Fitting a minibinder to a conjugative transfer protein from Rickettsieae

How does a small helical protein cover a long, oily surface while accommodating the lysines and polar loops along its rim? That is the problem posed by this site on a conjugative transfer protein from Rickettsieae. The binder has 67 residues and presents two helices to it.

The target sequence, possibly one domain of the protein, is: MSKDIKTNPVSVFSGKHRKCKKDVFSFLNCCSSMTGWGRDIGLSQCKSKEQELALYRKKGYCYYIGTYCSSRIPILGICLARKSTYCCFQSKLARIFQEEARKQLKIDFGTPECPKCRGLTVEELQKVDFTKINMDELFGDILTKAQNSMNKDIIAGIKDKVHRMQQT

The starting binder is: GRQEEIERLAEEVEDYIYAAQDYIDILDEMEKNGDDDEEKKDRTQTKAADSLVDAAEALMQLRALFQ

This is the structural model for those sequences.
Amino acid sequence: MSKDIKTNPVSVFSGKHRKCKKDVFSFLNCCSSMTGWGRDIGLSQCKSKEQELALYRKKGYCYYIGTYCSSRIPILGICLARKSTYCCFQSKLARIFQEEARKQLKIDFGTPECPKCRGLTVEELQKVDFTKINMDELFGDILTKAQNSMNKDIIAGIKDKVHRMQQT
Amino acid sequence: GRQEEIERLAEEVEDYIYAAQDYIDILDEMEKNGDDDEEKKDRTQTKAADSLVDAAEALMQLRALFQ
């Protein structure tokens, strides 16, 4: 009867969940970003995976799922620590495709307690209209960085060429 | 199969984007150091632009595999 050995569906753009912790009473915030007024004095004191998460978040690899209370005082229910959960992918492109695909296919990322960061099957990807990918999100960071170093006519030419490619 | 081609094209897009980033970093370093070698600037700008166009073309090929 069974003809096949049990197989997992082939998938692409697989992600992994990552979490970072915010202690309520110690002021240690391993979810801090590298932006704004304060330096994250405590980031070097965080676990190596939390430091890696901060880097991947900066690179645009990660999708924020949510934050939840990870530790409570039993009787009073007061939250002692919070965790923020992300799905982090292998690249910014993978994250952008994952976000758009899940939006169109109504596939959620789960909850911060139970994240769903799996890859997408080819069958799922075939149902997605990727002409709606915003090329400005993918290329805009690079072009913004180049503004002081590259000829503006060259930048305009690249934008025109990308725009024409989208129309076909 | 198709999954391998999707992964290959996705790597190709990322490789072209990283190449463009490297060339732009060279241009930024030249500006910081006061390097005024205009021929090097022109070559590097062309390579950065070519890498971005190649990334866009690879992305269009990847998109076509989903059709």

All structures and changes in binding here come from computer modelling, and none is measured. Each mutant is built on and compared with the working design, the best binder so far. Substitutions always refer to the binder.

Should I expect Ile6→Val + Ala55→Gly to leave binding intact, or change it? Prediction: leave it intact. On the first helix, Val6 keeps the target's Val12 but no longer reaches its Phe13. On the second, Gly55 only grazes target Phe139, against which the binder's Ala56 now rests, perhaps compensating. The starting binder remains the working design.

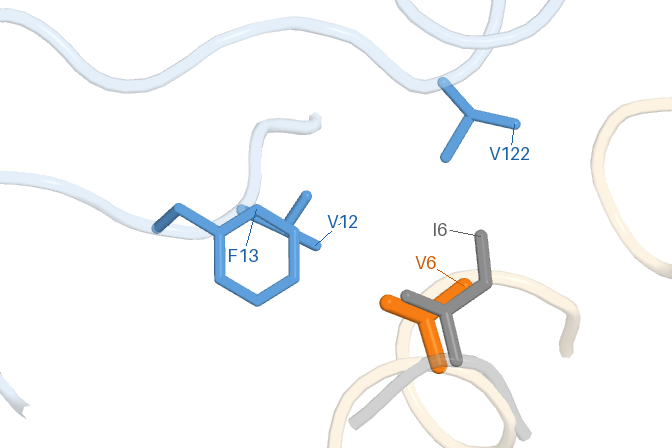
Ile6→Val near target Val12, Phe13 and Val122, with the old side chain gray, the new one orange and target residues blue. Here and below, any dashes link polar atoms that lie close in one sampled model; only those that persist from model to model count as bonds in the text.

Does binding survive Tyr18→Met + Ala49→Phe + Phe66→Glu intact? Prediction: no, it weakens, and the model finds no reliable placement for the binder. Tyr18 is peripheral, but Ala49 lies against target Ile158, and Phe66 sits among target Phe13, Phe97, Leu125 and Phe130. A ring at 49 could crowd the interface, and a carboxylate at 66 would be costly to bury. Neither explanation is isolated, and the mutant is dropped.

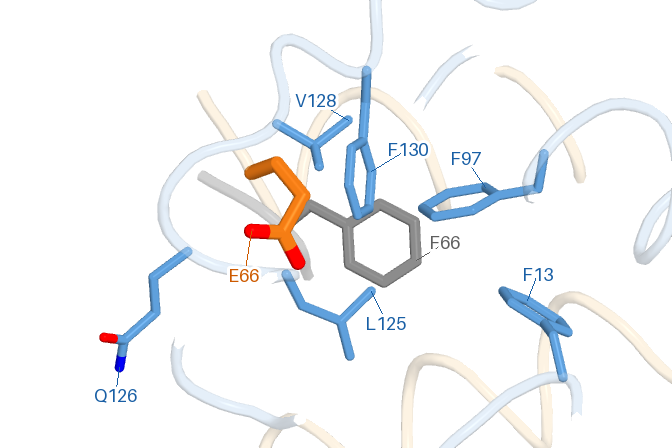
Phe66→Glu amid target Phe13, Phe97, Leu125 and Phe130.

What verdict would you give Leu27→Tyr + Ala48→Ser? Prediction: unfavourable; binding goes down. Tyr27 leans on target Ser149, which leucine only brushes, while Ser48 keeps alanine's contact with target Met150. The binder's Gln45 moves its hydrogen bond from the backbone of target Asn151 to that of Ser149. Extra bulk and a hydroxyl beside methionine may suit this loop poorly. Neither substitution is kept.

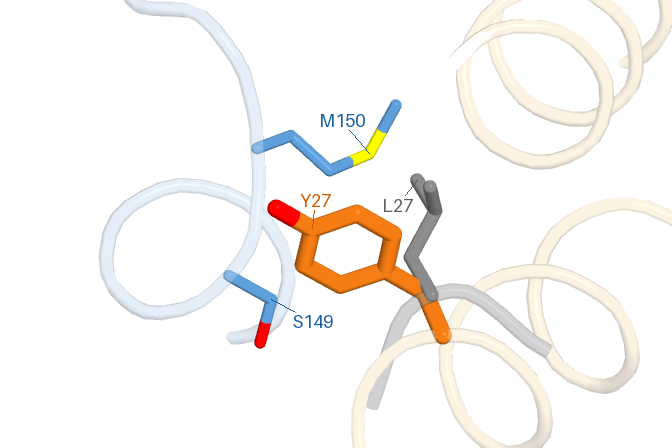
Leu27→Tyr beside target Ser149 and Met150.

Hypothetically, would Asp28→Leu + Ala49→Gly make the binder worse or better? Prediction: worse, with no trustworthy bound structure to inspect. Leucine cannot reproduce the hydrogen bond from Asp28 to target Ser149. Glycine removes the methyl group facing target Ile158 and tends to loosen helices. Either could matter, and the working design stays as it is.

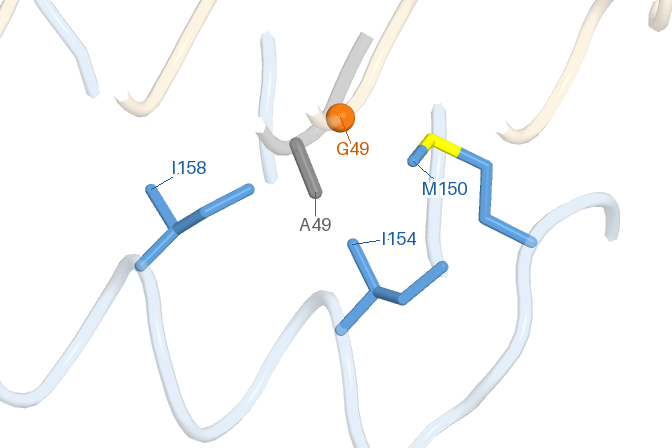
Ala49→Gly near target Met150, Ile154 and Ile158.

Is Glu7→Asp + Leu59→Met favourable or unfavourable? Prediction: neither; it looks neutral. Both acids at 7 scarcely reach target Val12. Met59, on the second helix, retains leucine's contacts with target Phe97 and Met135 and adds Leu93 and Ile133. This hydrophobic patch seems to accept either side chain, but the wider reach brings no evident gain, so the pair is not adopted.

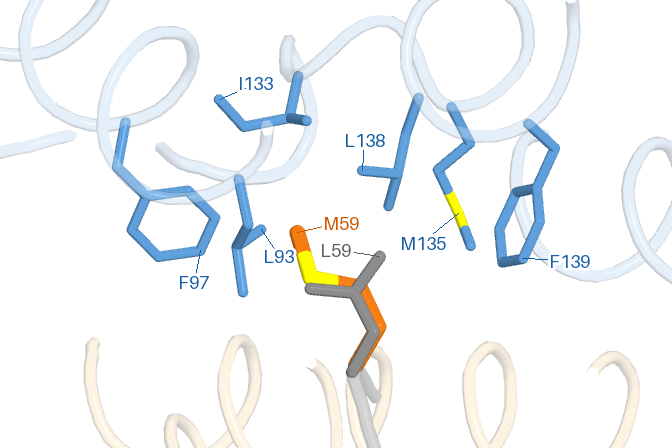
Leu59→Met among target Leu93, Phe97, Ile133 and Met135.

Should I expect Glu14→Asp + Arg63→Tyr to change binding? Prediction: no, it stays about the same. Asp14 hydrogen-bonds to target Ser91, replacing glutamate's bond to the backbone of target Leu93. Tyr63 still rests on target Phe130 but lacks arginine's bond to the Thr168 backbone. The binder's Glu7 gains a bond to the target's Phe13 backbone, so gains and losses may cancel. Nothing is carried forward.

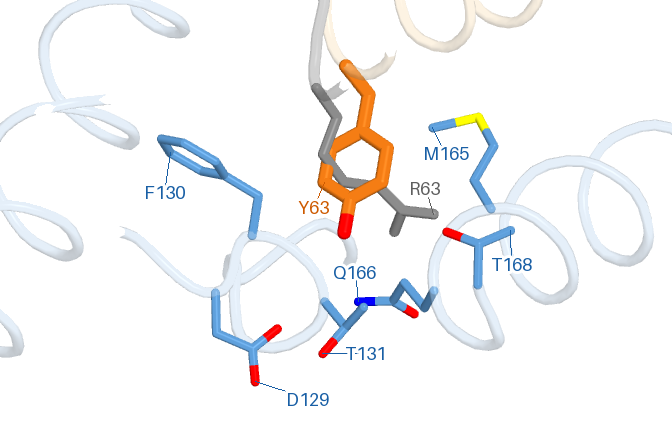
Arg63→Tyr near target Phe130, Met165 and Thr168.

Does binding come through Glu57→Ala + Leu65→Val + Phe66→Leu intact? Prediction: yes, essentially unchanged. Ala57 still touches target Met165, and neither residue at 65 has a lasting target contact. Leu66 holds target Leu125 and Phe130 while giving up Phe13 and Phe97. This suggests that the end of the second helix can do without an aromatic ring. The working design is unchanged.

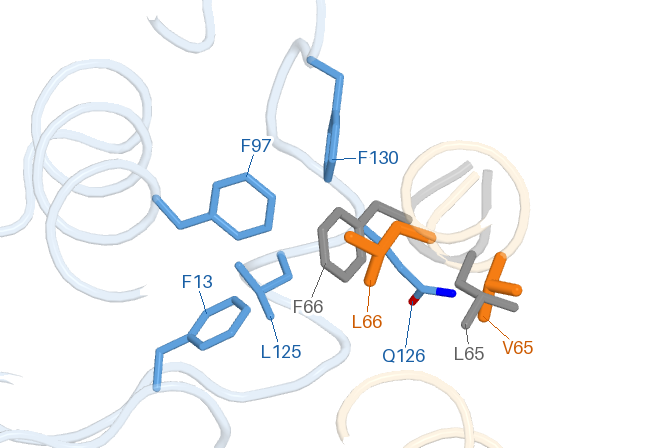
Phe66→Leu and Leu65→Val, shown with target Phe13, Phe97, Leu125 and Phe130.

What is your verdict on Gln3→Ile + Ala55→Glu? Prediction: unfavourable; binding falls. Ile3 keeps target Val10 and trades Val12 for Val122. Glu55 brings a charge against target Phe139, where alanine offers only a methyl group. The binder's Glu14 also loses its bond to the backbone of target Leu93. An acid facing an aromatic ring is a plausible cause, though Ile3 may contribute. The pair is set aside.

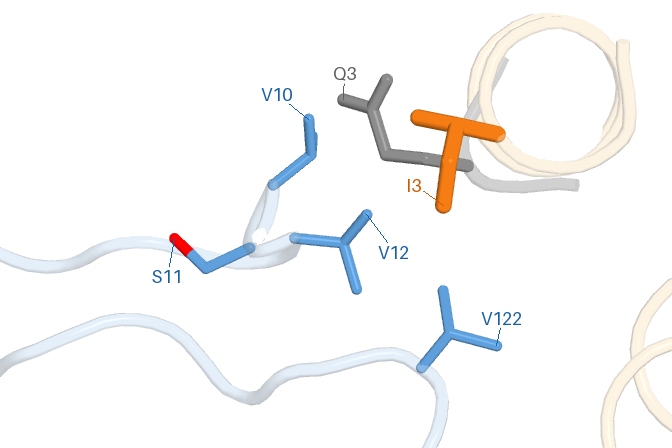
Gln3→Ile near target Val10, Val12 and Val122.

Would Ile24→Val + Arg63→Lys make the binder worse or better? Prediction: better. Val24, on the first helix, keeps target Ile142, Lys145 and Ala146 but releases Met150. Lys63 preserves arginine's contact with target Phe130 and its bond to the Thr168 backbone, and adds a bond to the Met165 backbone. An ammonium group suits the exposed carbonyls at a helix end, which may explain the gain, although valine could share the credit. This mutant becomes the working design.

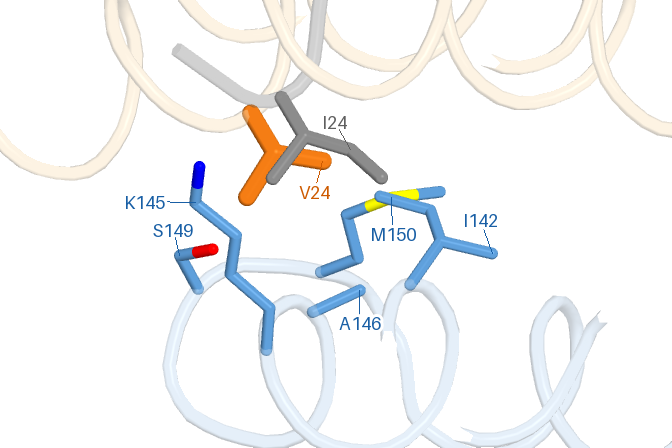
Ile24→Val beside target Ile142, Lys145, Ala146 and Met150.

Is Ala20→Gln + Met60→Trp favourable or unfavourable? Prediction: strongly unfavourable, and the model cannot settle on a bound arrangement. In the working design, Ala20 just skims target Ile142 and Met60 lies along target Met165. Both replacements are larger, and tryptophan's rings are rigid, so crowding is a reasonable guess at either position. Both are discarded.

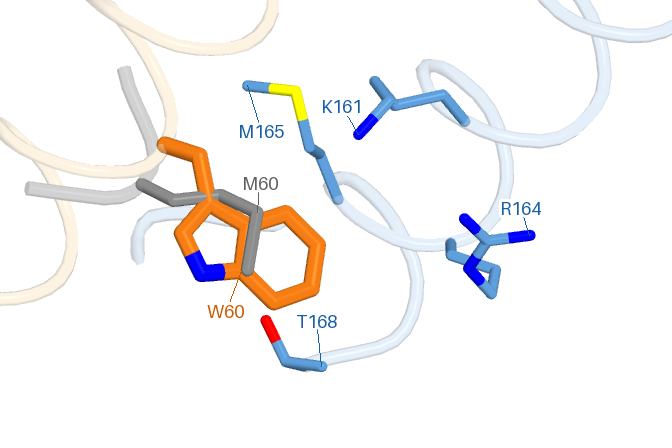
Met60→Trp near target Lys161, Arg164, Met165 and Thr168.

Should I expect Asp28→Asn + Phe66→Ile to leave binding intact, or change it? Prediction: change it, for the better. Asn28 keeps the bond to target Ser149 and adds one to the Lys145 backbone; unlike a carboxylate, its amide can donate hydrogen to a carbonyl. Ile66 leaves target Phe97 and Phe130, stays on Leu125 and meets Gln126, to which its backbone hydrogen-bonds. Either new bond may help, and both substitutions join the working design.

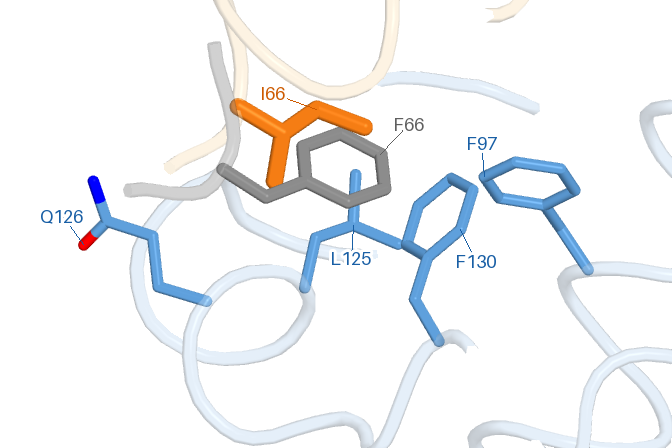
Phe66→Ile near target Phe97, Leu125, Gln126 and Phe130.

Does binding survive Val24→Gln + Leu52→Gln intact? Prediction: no, it weakens sharply, and the binder shifts position. Gln24 abandons target Ile142, Lys145 and Ala146 for the target's Lys59. Gln52 retains only target Ile142, whereas leucine also reaches Phe139 and Ile158. Putting polar amides into the nonpolar faces of both helices probably undermines the central packing. Val24 and Leu52 stay.

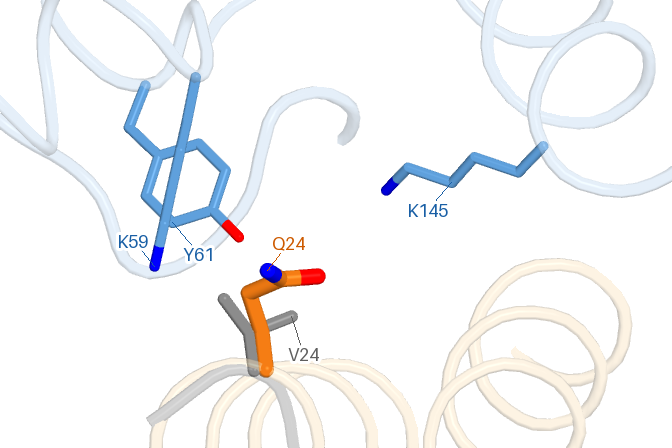
Val24→Gln with target Lys59, Tyr61 and Lys145, the earlier binder superimposed on the new pose.

What verdict would you give Ile17→Lys + Val53→Ala? Prediction: neutral; binding is flat. Lys17 keeps target Leu138 and Phe139, reaches Ile142 and hydrogen-bonds to the Leu138 backbone. Its long hydrocarbon stem apparently stands in for isoleucine while its tip finds a polar partner. Ala53 still meets target Lys161, but the binder's Asp25 loses its salt bridge to target Lys145. The pair is not taken up.

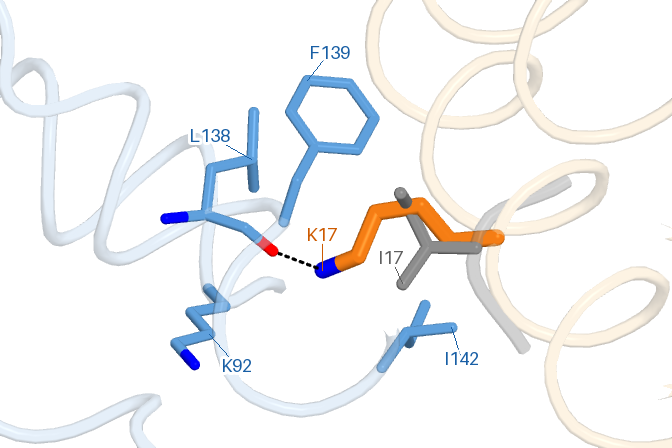
Ile17→Lys beside target Leu138, Phe139 and Ile142.

Hypothetically, would Ala10→Met + Ala20→Leu make the binder worse or better? Prediction: much worse. Met10 extends beyond target Phe13 to Leu93 and Ala94, and Leu20 presses on the Ile142 that alanine only skims. Meanwhile the binder's Glu7 loses its bond to the target's Phe13 backbone, and Glu57 loses a salt bridge to target Lys161. The contacts do not readily explain so large a drop, though added bulk may disturb how the helices sit. Both alanines are retained.

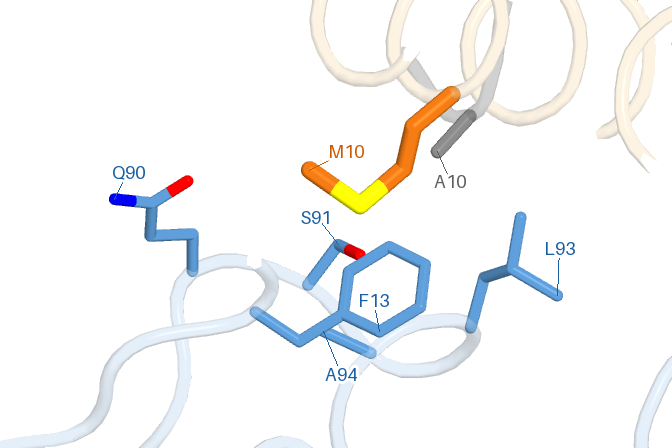
Ala10→Met near target Phe13, Leu93 and Ala94.

Is Glu7→Leu + Ile17→Leu + Met60→Arg favourable or unfavourable? Prediction: favourable. Leu7 gives up glutamate's bond to the target backbone and lies against both Val12 and Phe13 of the target. Leu17 adds target Ile142 to Leu138 and Phe139, while Arg60 keeps methionine's contact with target Met165. Better hydrophobic coverage may outweigh the loss of that bond and of the salt bridge from binder Asp25 to target Lys145. The individual contributions are unknown, and all three enter the working design.

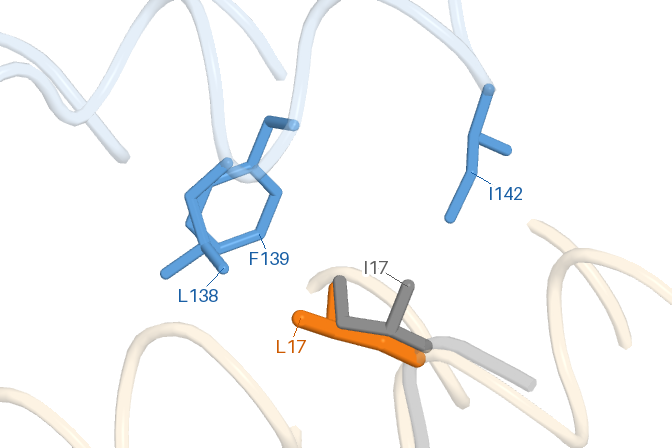
Ile17→Leu against target Leu138, Phe139 and Ile142.

Should I expect Tyr18→Glu + Glu57→Asp to alter binding? Prediction: no, it remains much the same. Neither position holds a persistent target contact before or after substitution, which probably explains the tolerance. The binder's Gln3 loses a bond to the backbone of target Ser11 without apparent cost. The pair is not kept.

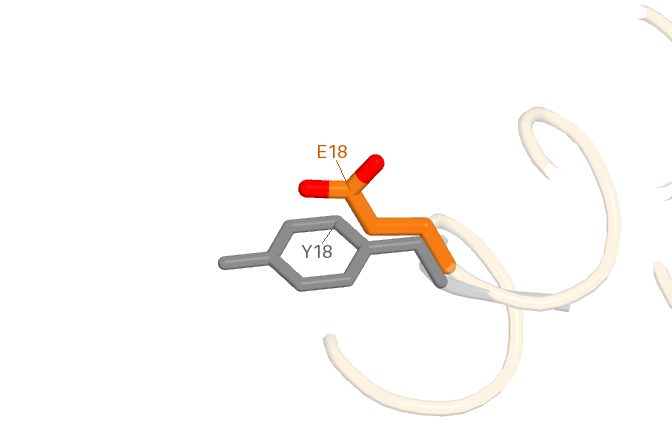
Tyr18→Glu, with no target residue near enough to be drawn.

The best design overall carries Glu7→Leu + Ile17→Leu + Ile24→Val + Asp28→Asn + Met60→Arg + Arg63→Lys + Phe66→Ile. It is predicted to bind far better than the starting binder, and its interface is modelled with confidence.

Its sequence is: GRQEEILRLAEEVEDYLYAAQDYVDILNEMEKNGDDDEEKKDRTQTKAADSLVDAAEALRQLKALIQ

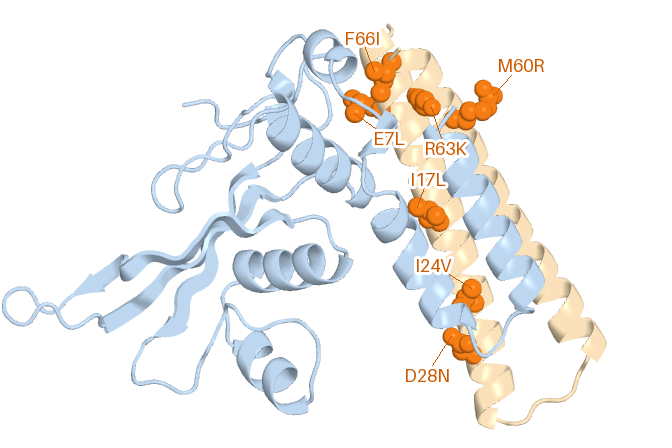
The final complex, with the target pale blue, the binder pale orange and side chains that differ from the start as orange spheres.

What does this target want? The predictions favour medium-sized nonpolar side chains along the contact face. Binder Ile6 and Leu7 cover target Val12 and Phe13. Leu17, Leu52 and Leu59 gather around target Phe139, Val24 meets Lys145 and Ala146, and Ile66 lies on Leu125 and Phe130. At the rim, they favour hydrogen-bond donors that reach the target backbone: Asn28 at Lys145, Gln45 at Asn151 and Lys63 at Met165, Gln166 and Thr168. Long, flexible side chains suit position 60 beside target Met165, while 18, 57 and 65 appear permissive.

The predictions favour keeping alanine at binder positions 10, 20, 48 and 49. They argue against polar amides at 24 and 52, acids at 55 and 66, leucine at 28, tyrosine at 27 and tryptophan at 60. Each of these warnings comes from substitutions made in combination, so none is established for a single position.